# Fitting a nanobody to a PadR-like regulator

A tyrosine projects from a helix of our target, a PadR-like family transcriptional regulator from Bacillales, and the loops of the starting nanobody (VHH) gather around its ring. Every structure here, like every gain, loss or tie, is a computational estimate rather than a measurement.

Target sequence: MKKNEQLTDLMFYIMSALAKPRHGYAMMNLIEETSNGLITIGPASMYTIIKKLLNNQWIYLFDDSDSRRKVYTLTEQGRTILKEEIQLRKQMIQLAEQEMEER

Starting binder: ELQLVESGGGLVQAGGSLTVSCAASGSTDGILVMGWSRQAPGKERELVAEIFFEGYIFYADTVKGRFTISRDNAKNTLYLQMNSLKPEDTAMYYCAALVDLTGLLGLETYWGQGTQVTVSG

Predicted complex (target, then binder):
Amino acid sequence: MKKNEQLTDLMFYIMSALAKPRHGYAMMNLIEETSNGLITIGPASMYTIIKKLLNNQWIYLFDDSDSRRKVYTLTEQGRTILKEEIQLRKQMIQLAEQEMEER
Amino acid sequence: ELQLVESGGGLVQAGGSLTVSCAASGSTDGILVMGWSRQAPGKERELVAEIFFEGYIFYADTVKGRFTISRDNAKNTLYLQMNSLKPEDTAMYYCAALVDLTGLLGLETYWGQGTQVTVSG
């Protein structure tokens, strides 16, 4: 297992959208809206990432009552991974802001 | 088995319009996504547009505002209306469907044979 693998930006966005239970359409709308259209993903790419997250056991199938409207959300392990990534990104931003500060 | 058949390609003048269609037949129940990709000679295949079963639509930046994807769920037919066509839109246009074969994201992609769109002028 690769414990050192950083989340891609898309994985980060998708996991963030799944902090609450969501199906694919709602997930993609939220990501597009919150990124002001800078991050848009195709539905096929979204499902490929969902499959990877399921395989890593970072998300799970929350509601399987409709084969075409499956609902996913984070596992406890997934929440831990996301929290760690948030802290890493905060540190990266702090360094950038600190070093870009003008005199 | 899912089969995808494109039609509607042809020769069109720059600035013109053309609609291509894709009929899906056979095992259509597991389709999650349908879309169009294109491949010009000597180029990599590129995604043009996708539509999620429930209506979410994605367009490549190169076609936004000019192309419209739509789907008739009753006929299992996908359409791509192409307006303001340019010579660089010349390509073989492929219909594709992403299918969950297992209900557990046993994903498989199916492709049609393609329909040629040629924009002159």
């Amino acid at each position: 297992m690769k414990k050192n693998e950083q989340l891609t930006d898309l994985m980060f966005y998708i996991m963030s959208a799944l902090a609450k239970p969501r199906h694919g359409y709602a997930m993609m709308n939220l990501i597009e809206e919150t990124s002001n259209g800078l991050i848009t993903i195709g539905p096929a790419s979204m499902y490929t990432i969902i499959k990877k997250l399921l395989n890593n056991q970072w998300i799970y199938l929350f509601d399987d009552s409709d084969s075409r409207r499956k609902v996913y959300t984070l596992t406890e392990q997934g929440r831990t991974i996301l929290k760690e990534e948030i802290q890493l990104r905060k540190q990266m931003i702090q360094l950038a802001e600190q070093e870009m500060e003008e005199r | 088995e899912l089969q995808l058949v494109e039609s509607g390609g042809g020769l069109v003048q720059a600035g013109g319009s053309l609609t291509v269609s894709c009929a899906a037949s056979g095992s259509t129940d597991g389709i999650l996504v349908m879309g169009w990709s294109r491949q010009a000679p000597g180029k990599e295949r590129e995604l043009v547009a996708e539509i999620f079963f429930e209506g979410y639509i994605f367009y490549a930046d190169t076609v936004k505002g000019r192309f419209t994807i739509s789907r008739d769920n009753a006929k299992n037919t996908l359409y791509l209306q192409m307006n303001s066509l340019k010579p660089e839109d010349t390509a073989m246009y492929y219909c594709a469907a992403l299918v969950d074969l297992t209900g557990l994201l046993g994903l498989e992609t199916y492709w049609g044979q393609g329909t040629q769109v040629t924009v002159s002028g």

Numbering runs sequentially along each chain, not by an antibody scheme. That tyrosine is target Tyr47. The binder's CDR1 lies against it, CDR2 spreads across target Tyr25, Pro43 and Arg69, and CDR3 reaches target Lys51. Each variant adds mutations to the best design so far and is compared with it.

## 1. Y56F+F58D+G103S

How does Y56F+F58D+G103S look for binding?

Result: Poor; predicted binding deteriorates sharply.

In CDR2, binder Tyr56 hydrogen-bonds to target Glu32, and binder Phe58 covers target Thr40, Ile41 and Gly42. In CDR3, the Gly103 backbone bonds to target Lys70. The variant cannot be placed reliably. Losing a hydroxyl and trading a ring for a charge may both matter.

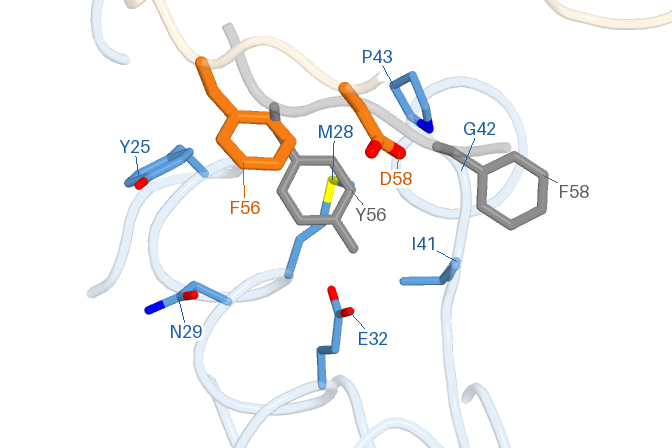
Y56F and F58D near target Glu32 and Gly42, with old side chains gray, new ones orange and target residues blue. Throughout, dashed lines are the polar contacts of just the one model drawn; only those that persist from model to model count as bonds in the text.

## 2. F58N

Judge the F58N variant: does predicted binding drop?

Result: Yes, it drops.

Binder Asn58 keeps none of the ring's hold on target Thr40 through Gly42, and binder Glu50 loses its hydrogen bond to target Ala44. In this setting, the ring probably helps seat its neighbours.

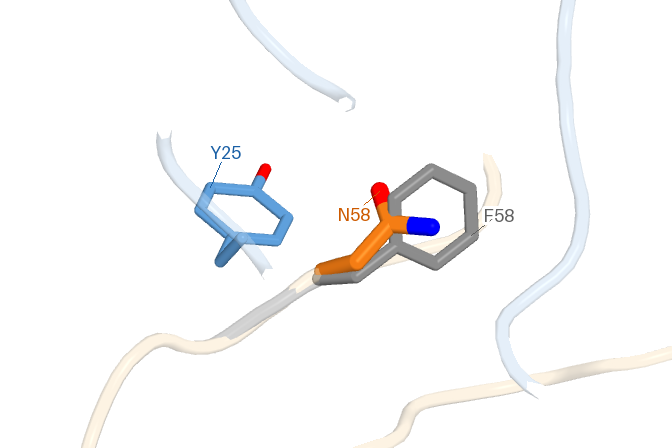
F58N with target Tyr25, the old binder laid onto the new pose.

## 3. G30N

Does G30N leave the nanobody binding better or worse than the best design so far?

Result: Neither; computed binding looks about equal.

Glycine or asparagine, this CDR1 residue only grazes target Arg68, which may explain the tie. The mutation is not kept.

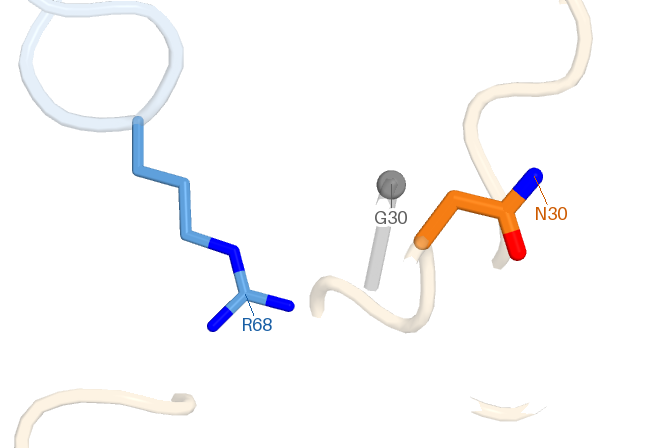
G30N beside target Arg68.

## 4. E50R

Does E50R bring about stronger binding?

Result: No, modelled binding weakens greatly.

Binder Glu50, in CDR2, rests on target Pro43 and hydrogen-bonds to the backbone of target Ala44. Arginine is longer and its side chain cannot accept such a bond, plausibly why no dependable complex emerges.

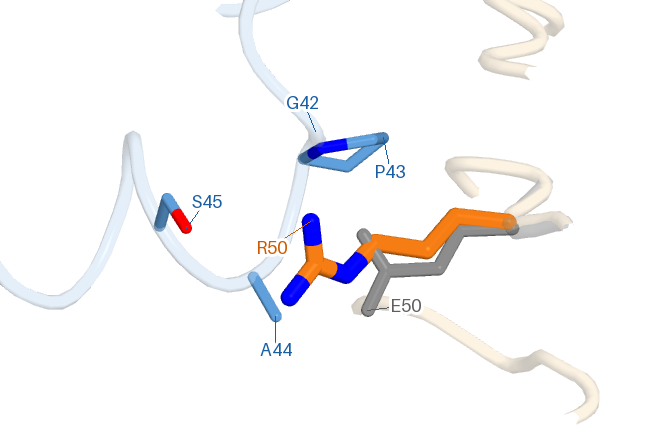
E50R laid onto the earlier pose, near target Pro43 and Ala44.

## 5. G30N+F58N+L104P

Does G30N+F58N+L104P help or hurt?

Result: It hurts predicted binding badly.

Two familiar mutations join a change at CDR3's Leu104, which has no lasting target contact. Proline restricts the backbone, but without a trustworthy pose, contacts cannot explain why this fares so poorly.

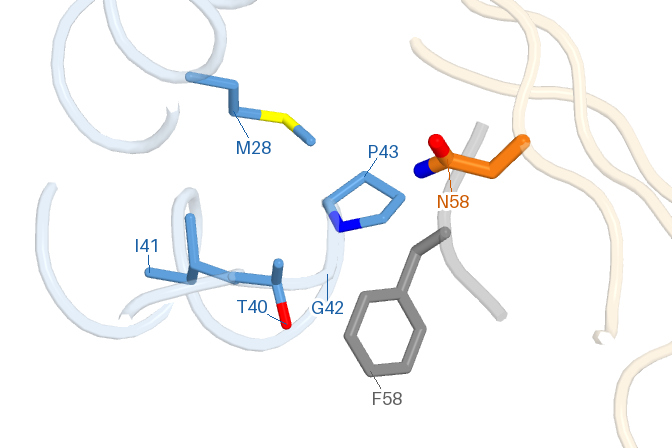
F58N near target Thr40, Ile41 and Gly42.

## 6. F53E+E54Y+L105Y

How does binding look with F53E+E54Y+L105Y?

Result: Poor; it is expected to fall steeply.

Binder Phe53 leans on target Arg68, binder Glu54 forms a salt bridge with target Arg69, and binder Leu105 nestles among target Tyr47, Ile50, Lys51 and Leu54. The variant's placement is uncertain; a lost charge pair or crowding at the helix could be responsible.

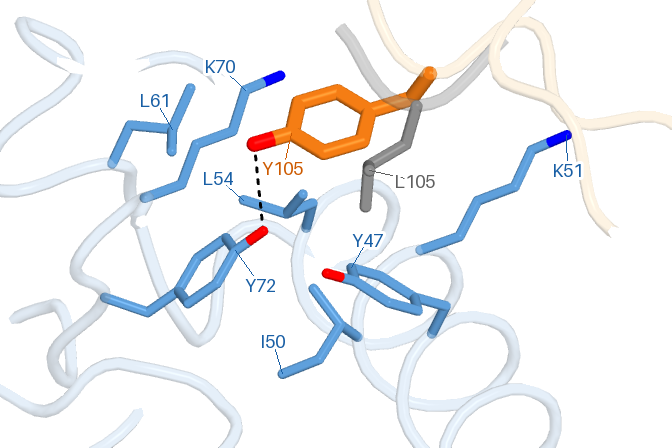
L105Y among target Tyr47, Ile50, Lys51 and Leu54.

## 7. L32M+V33M+L98W

Judge L32M+V33M+L98W: does computed binding drop?

Result: Yes, a long way.

Binder Leu32 and Val33 in CDR1 and Leu98 in CDR3 all touch target Tyr47. Longer or bulkier replacements may overfill the space around that ring, though no reliable structure shows this.

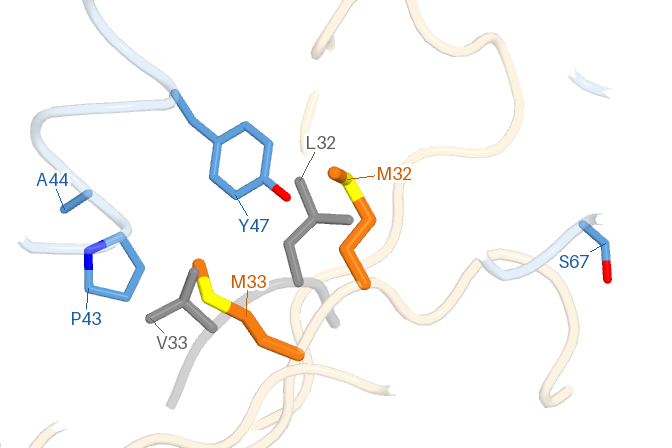
V33M and L32M near target Pro43, Ala44 and Tyr47.

## 8. F52S+F58N+L104P

Is binding better or worse with F52S+F58N+L104P?

Result: Far better, by prediction. All three mutations are carried forward.

In CDR2, Phe52 spans target Gly24, Tyr25, Met28, Pro43 and Tyr47, whereas its serine replacement touches only Pro43. Binder Asn58 meets target Gly42, and binder Pro104 reaches target Leu61. Elsewhere, binder Glu50 gains target Gly42 and binder Phe53 gains target Arg69, while CDR3 gives up some packing on target Tyr47 and its bond to target Lys70.

Variant 5 also contains F58N+L104P, so a reasonable inference is that the small serine lets the loops settle differently. No variant tests F52S alone, however, and the credit belongs to the combination.

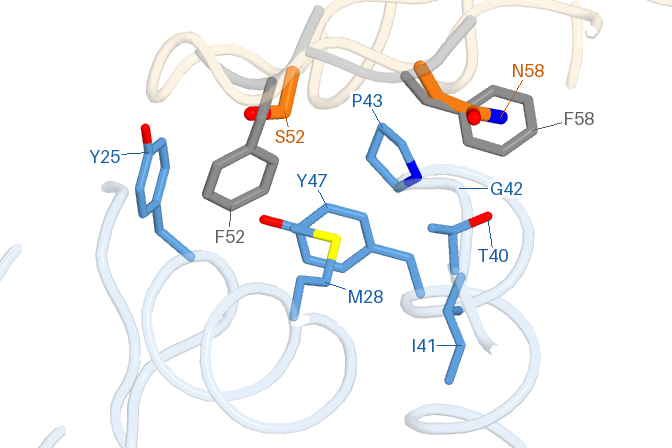
F52S and F58N near target Tyr25, Gly42, Pro43 and Tyr47.

## 9. I57K

Does I57K bring stronger binding than the best design so far?

Result: Yes, stronger binding is predicted, and I57K is kept.

Neither side chain at this CDR2 position makes steady contact with the target. Lysine may suit an exposed spot, but the contacts do not explain the gain.

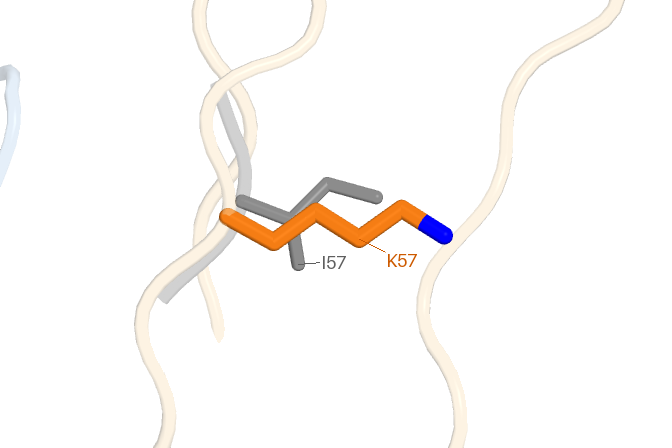
I57K, with no target residue close enough to draw.

## 10. S52Y

Does S52Y help or hurt?

Result: It severely hurts modelled binding.

Binder Ser52 sits against target Pro43, and with tyrosine no convincing pose is found. The current arrangement seems to leave no room for a ring here.

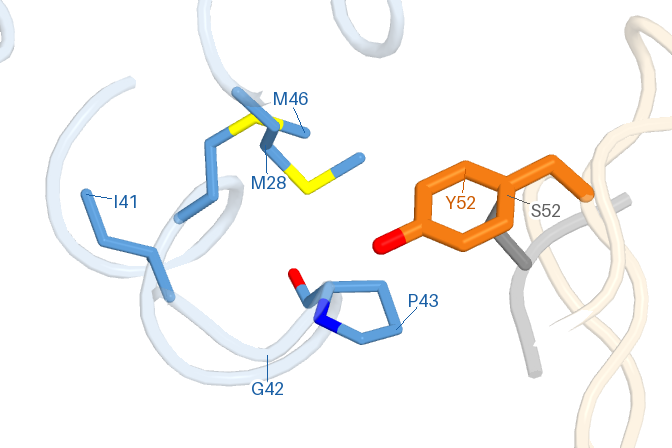
S52Y near target Met28, Pro43 and Met46.

## 11. L32W+E50M+E54D

How does L32W+E50M+E54D look for binding?

Result: Poor; computed binding deteriorates greatly.

Binder Leu32 touches target Tyr47 and Arg68, and binder Glu50 bonds to target Ala44. Binder Glu54 now hydrogen-bonds to target His23 and the Tyr25 backbone, besides pairing with target Arg69. Tryptophan adds bulk, methionine removes a carboxylate and aspartate shortens the reach; any of these might explain the unresolved pose.

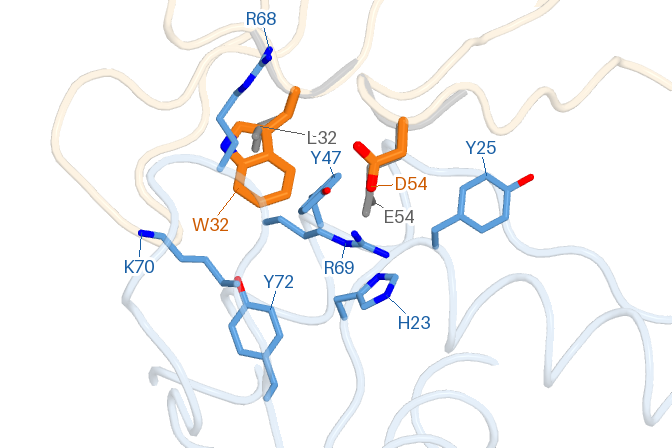
E54D and L32W laid onto the earlier pose, near target His23, Tyr47 and Arg69.

## 12. Y56W+L98E+L107D

Judge Y56W+L98E+L107D: does predicted binding drop?

Result: Yes, it plunges.

Binder Tyr56 lies on target Tyr25, Met28 and Pro43 and bonds to target Glu32. Binder Leu98 covers target Ala44, and binder Leu107 covers target Tyr47 and Lys51. The variant has no clear placement. Burying new charges is probably costly, and tryptophan may fit badly too.

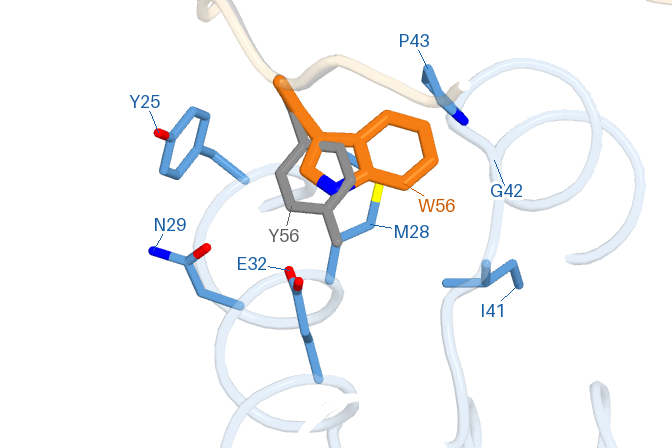
Y56W laid onto the earlier pose, near target Tyr25, Met28 and Glu32.

## 13. E54R

Does E54R leave binding better or worse?

Result: Much worse, as modelled.

Binder Glu54's salt bridge partner, target Arg69, would now face another positive charge. Repulsion could contribute, along with loss of the carboxylate's hydrogen bonds, though the new pose is too uncertain to tell.

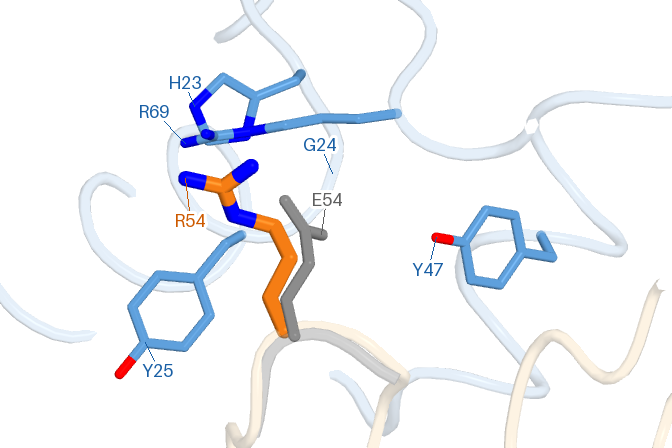
E54R laid onto the earlier pose, near target His23, Tyr25 and Arg69.

## 14. E54M

Does E54M bring about stronger binding?

Result: No, expected binding weakens sharply.

Methionine is uncharged and close to glutamate in size, yet it also yields no reliable complex. This suggests that the binder needs the carboxylate itself to engage target His23, Tyr25 and Arg69.

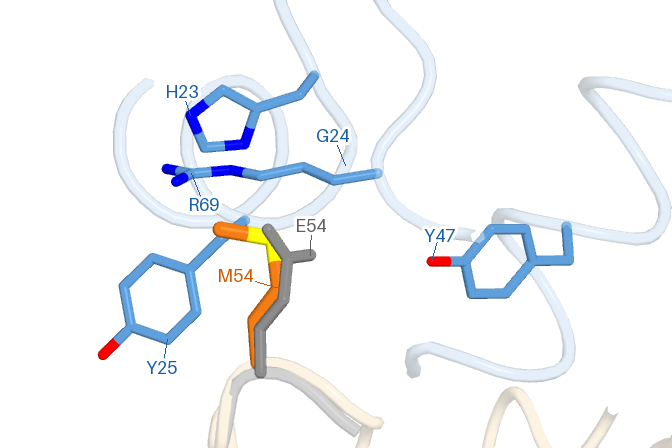
E54M laid onto the earlier pose, near target His23, Tyr25 and Arg69.

## 15. S52D+N58Y+P104L

Does S52D+N58Y+P104L help or hurt?

Result: It hurts predicted binding.

Binder Asp52 still touches target Pro43, and binder Tyr58 regains target Thr40 and Ile41. However, binder Leu104 lets go of target Leu61, and binder Glu54 loses its bond to the target Tyr25 backbone. Such losses apparently outweigh the restored aromatic packing, though no single mutation can be blamed.

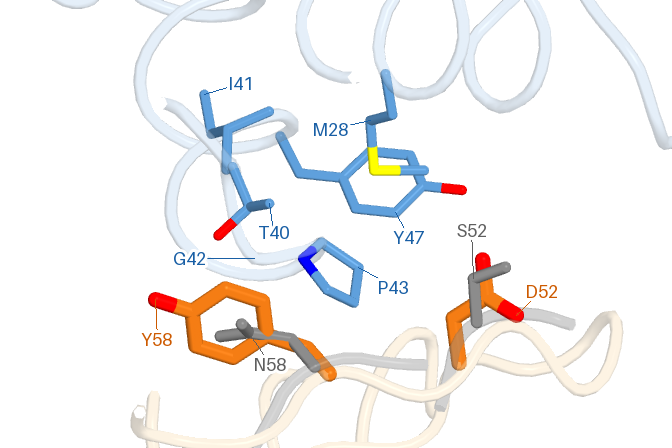
N58Y and S52D near target Thr40, Ile41, Gly42 and Pro43.

## 16. F53W

How does F53W look for binding?

Result: Poor; modelled binding declines.

Binder Phe53 lies against target Arg68 and Arg69, while tryptophan keeps only Arg68. A backbone bond to that arginine moves from binder Ile31 to Asp29, and binder Pro104 leaves target Leu61. The larger ring seems to nudge the other loops.

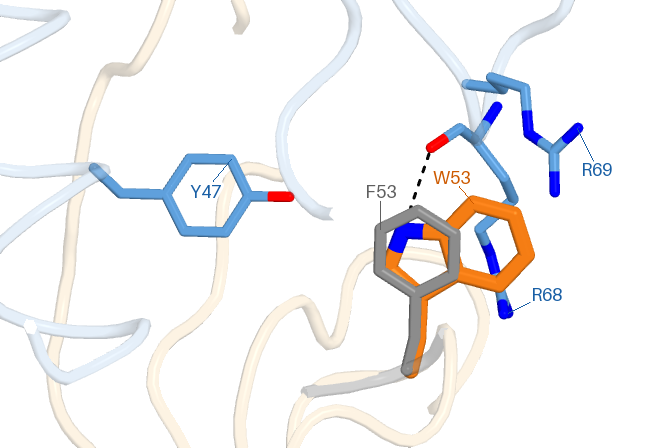
F53W beside target Tyr47, Arg68 and Arg69.

## 17. F53V+G55V+L105W

Judge F53V+G55V+L105W: does computed binding drop?

Result: Yes, steeply.

Binder Val53 only brushes target Tyr47 and Arg68, and binder Val55 loses glycine's faint touch on target Tyr25. Binder Trp105 holds target Lys51 but not Ile50 or Leu54. Binder Glu54 also trades target Tyr25 for a bond to target Tyr47, suggesting that the mutations together shift the interface.

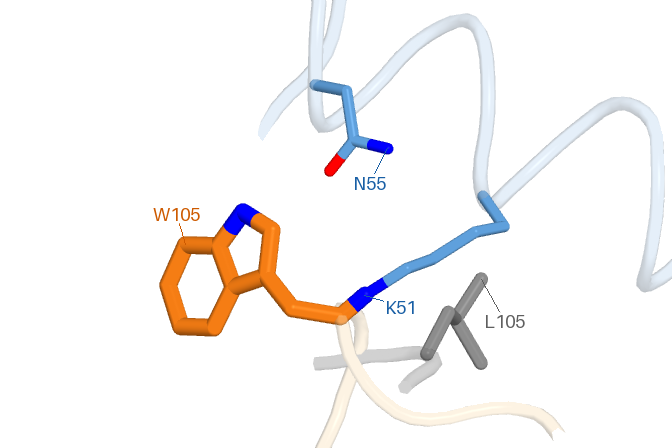
L105W near target Lys51 and Asn55, the old binder laid onto the new pose.

## What this target wants

The best design overall is variant 9, carrying F52S+I57K+F58N+L104P. It is predicted to bind far better than the start, with moderate confidence in its interface.

Final binder: ELQLVESGGGLVQAGGSLTVSCAASGSTDGILVMGWSRQAPGKERELVAEISFEGYKNYADTVKGRFTISRDNAKNTLYLQMNSLKPEDTAMYYCAALVDLTGPLGLETYWGQGTQVTVSG

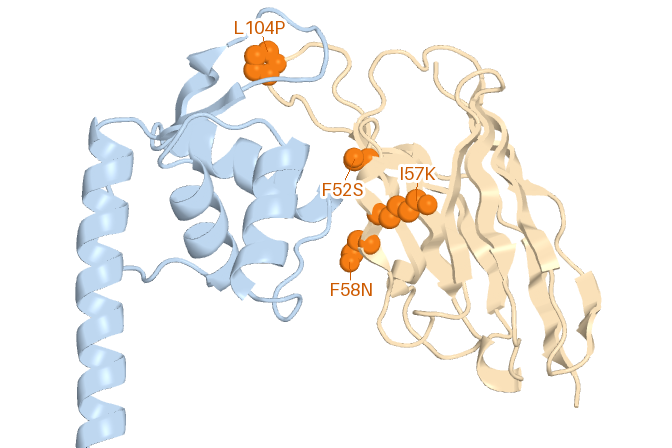
The final complex, target pale blue and binder pale orange, with side chains that differ from the start as orange spheres.

The predictions favor glutamates in CDR2: Glu50 for the target Ala44 backbone, and Glu54 for target His23, Tyr25 and Arg69. They prefer binder Phe53 to tryptophan against target Arg68 and Arg69. They also favor the binder's small Ser52, polar Asn58 and rigid Pro104 as a set, plus Lys57 outside the contacts.

Binder Tyr56 and the aliphatic Leu32, Val33, Leu98, Leu105 and Leu107 look worth keeping, although they are only tested in combinations. Avoid removing or reversing the glutamates' charges, putting acids in place of the packing leucines, or adding bulk where the binder already meets the target.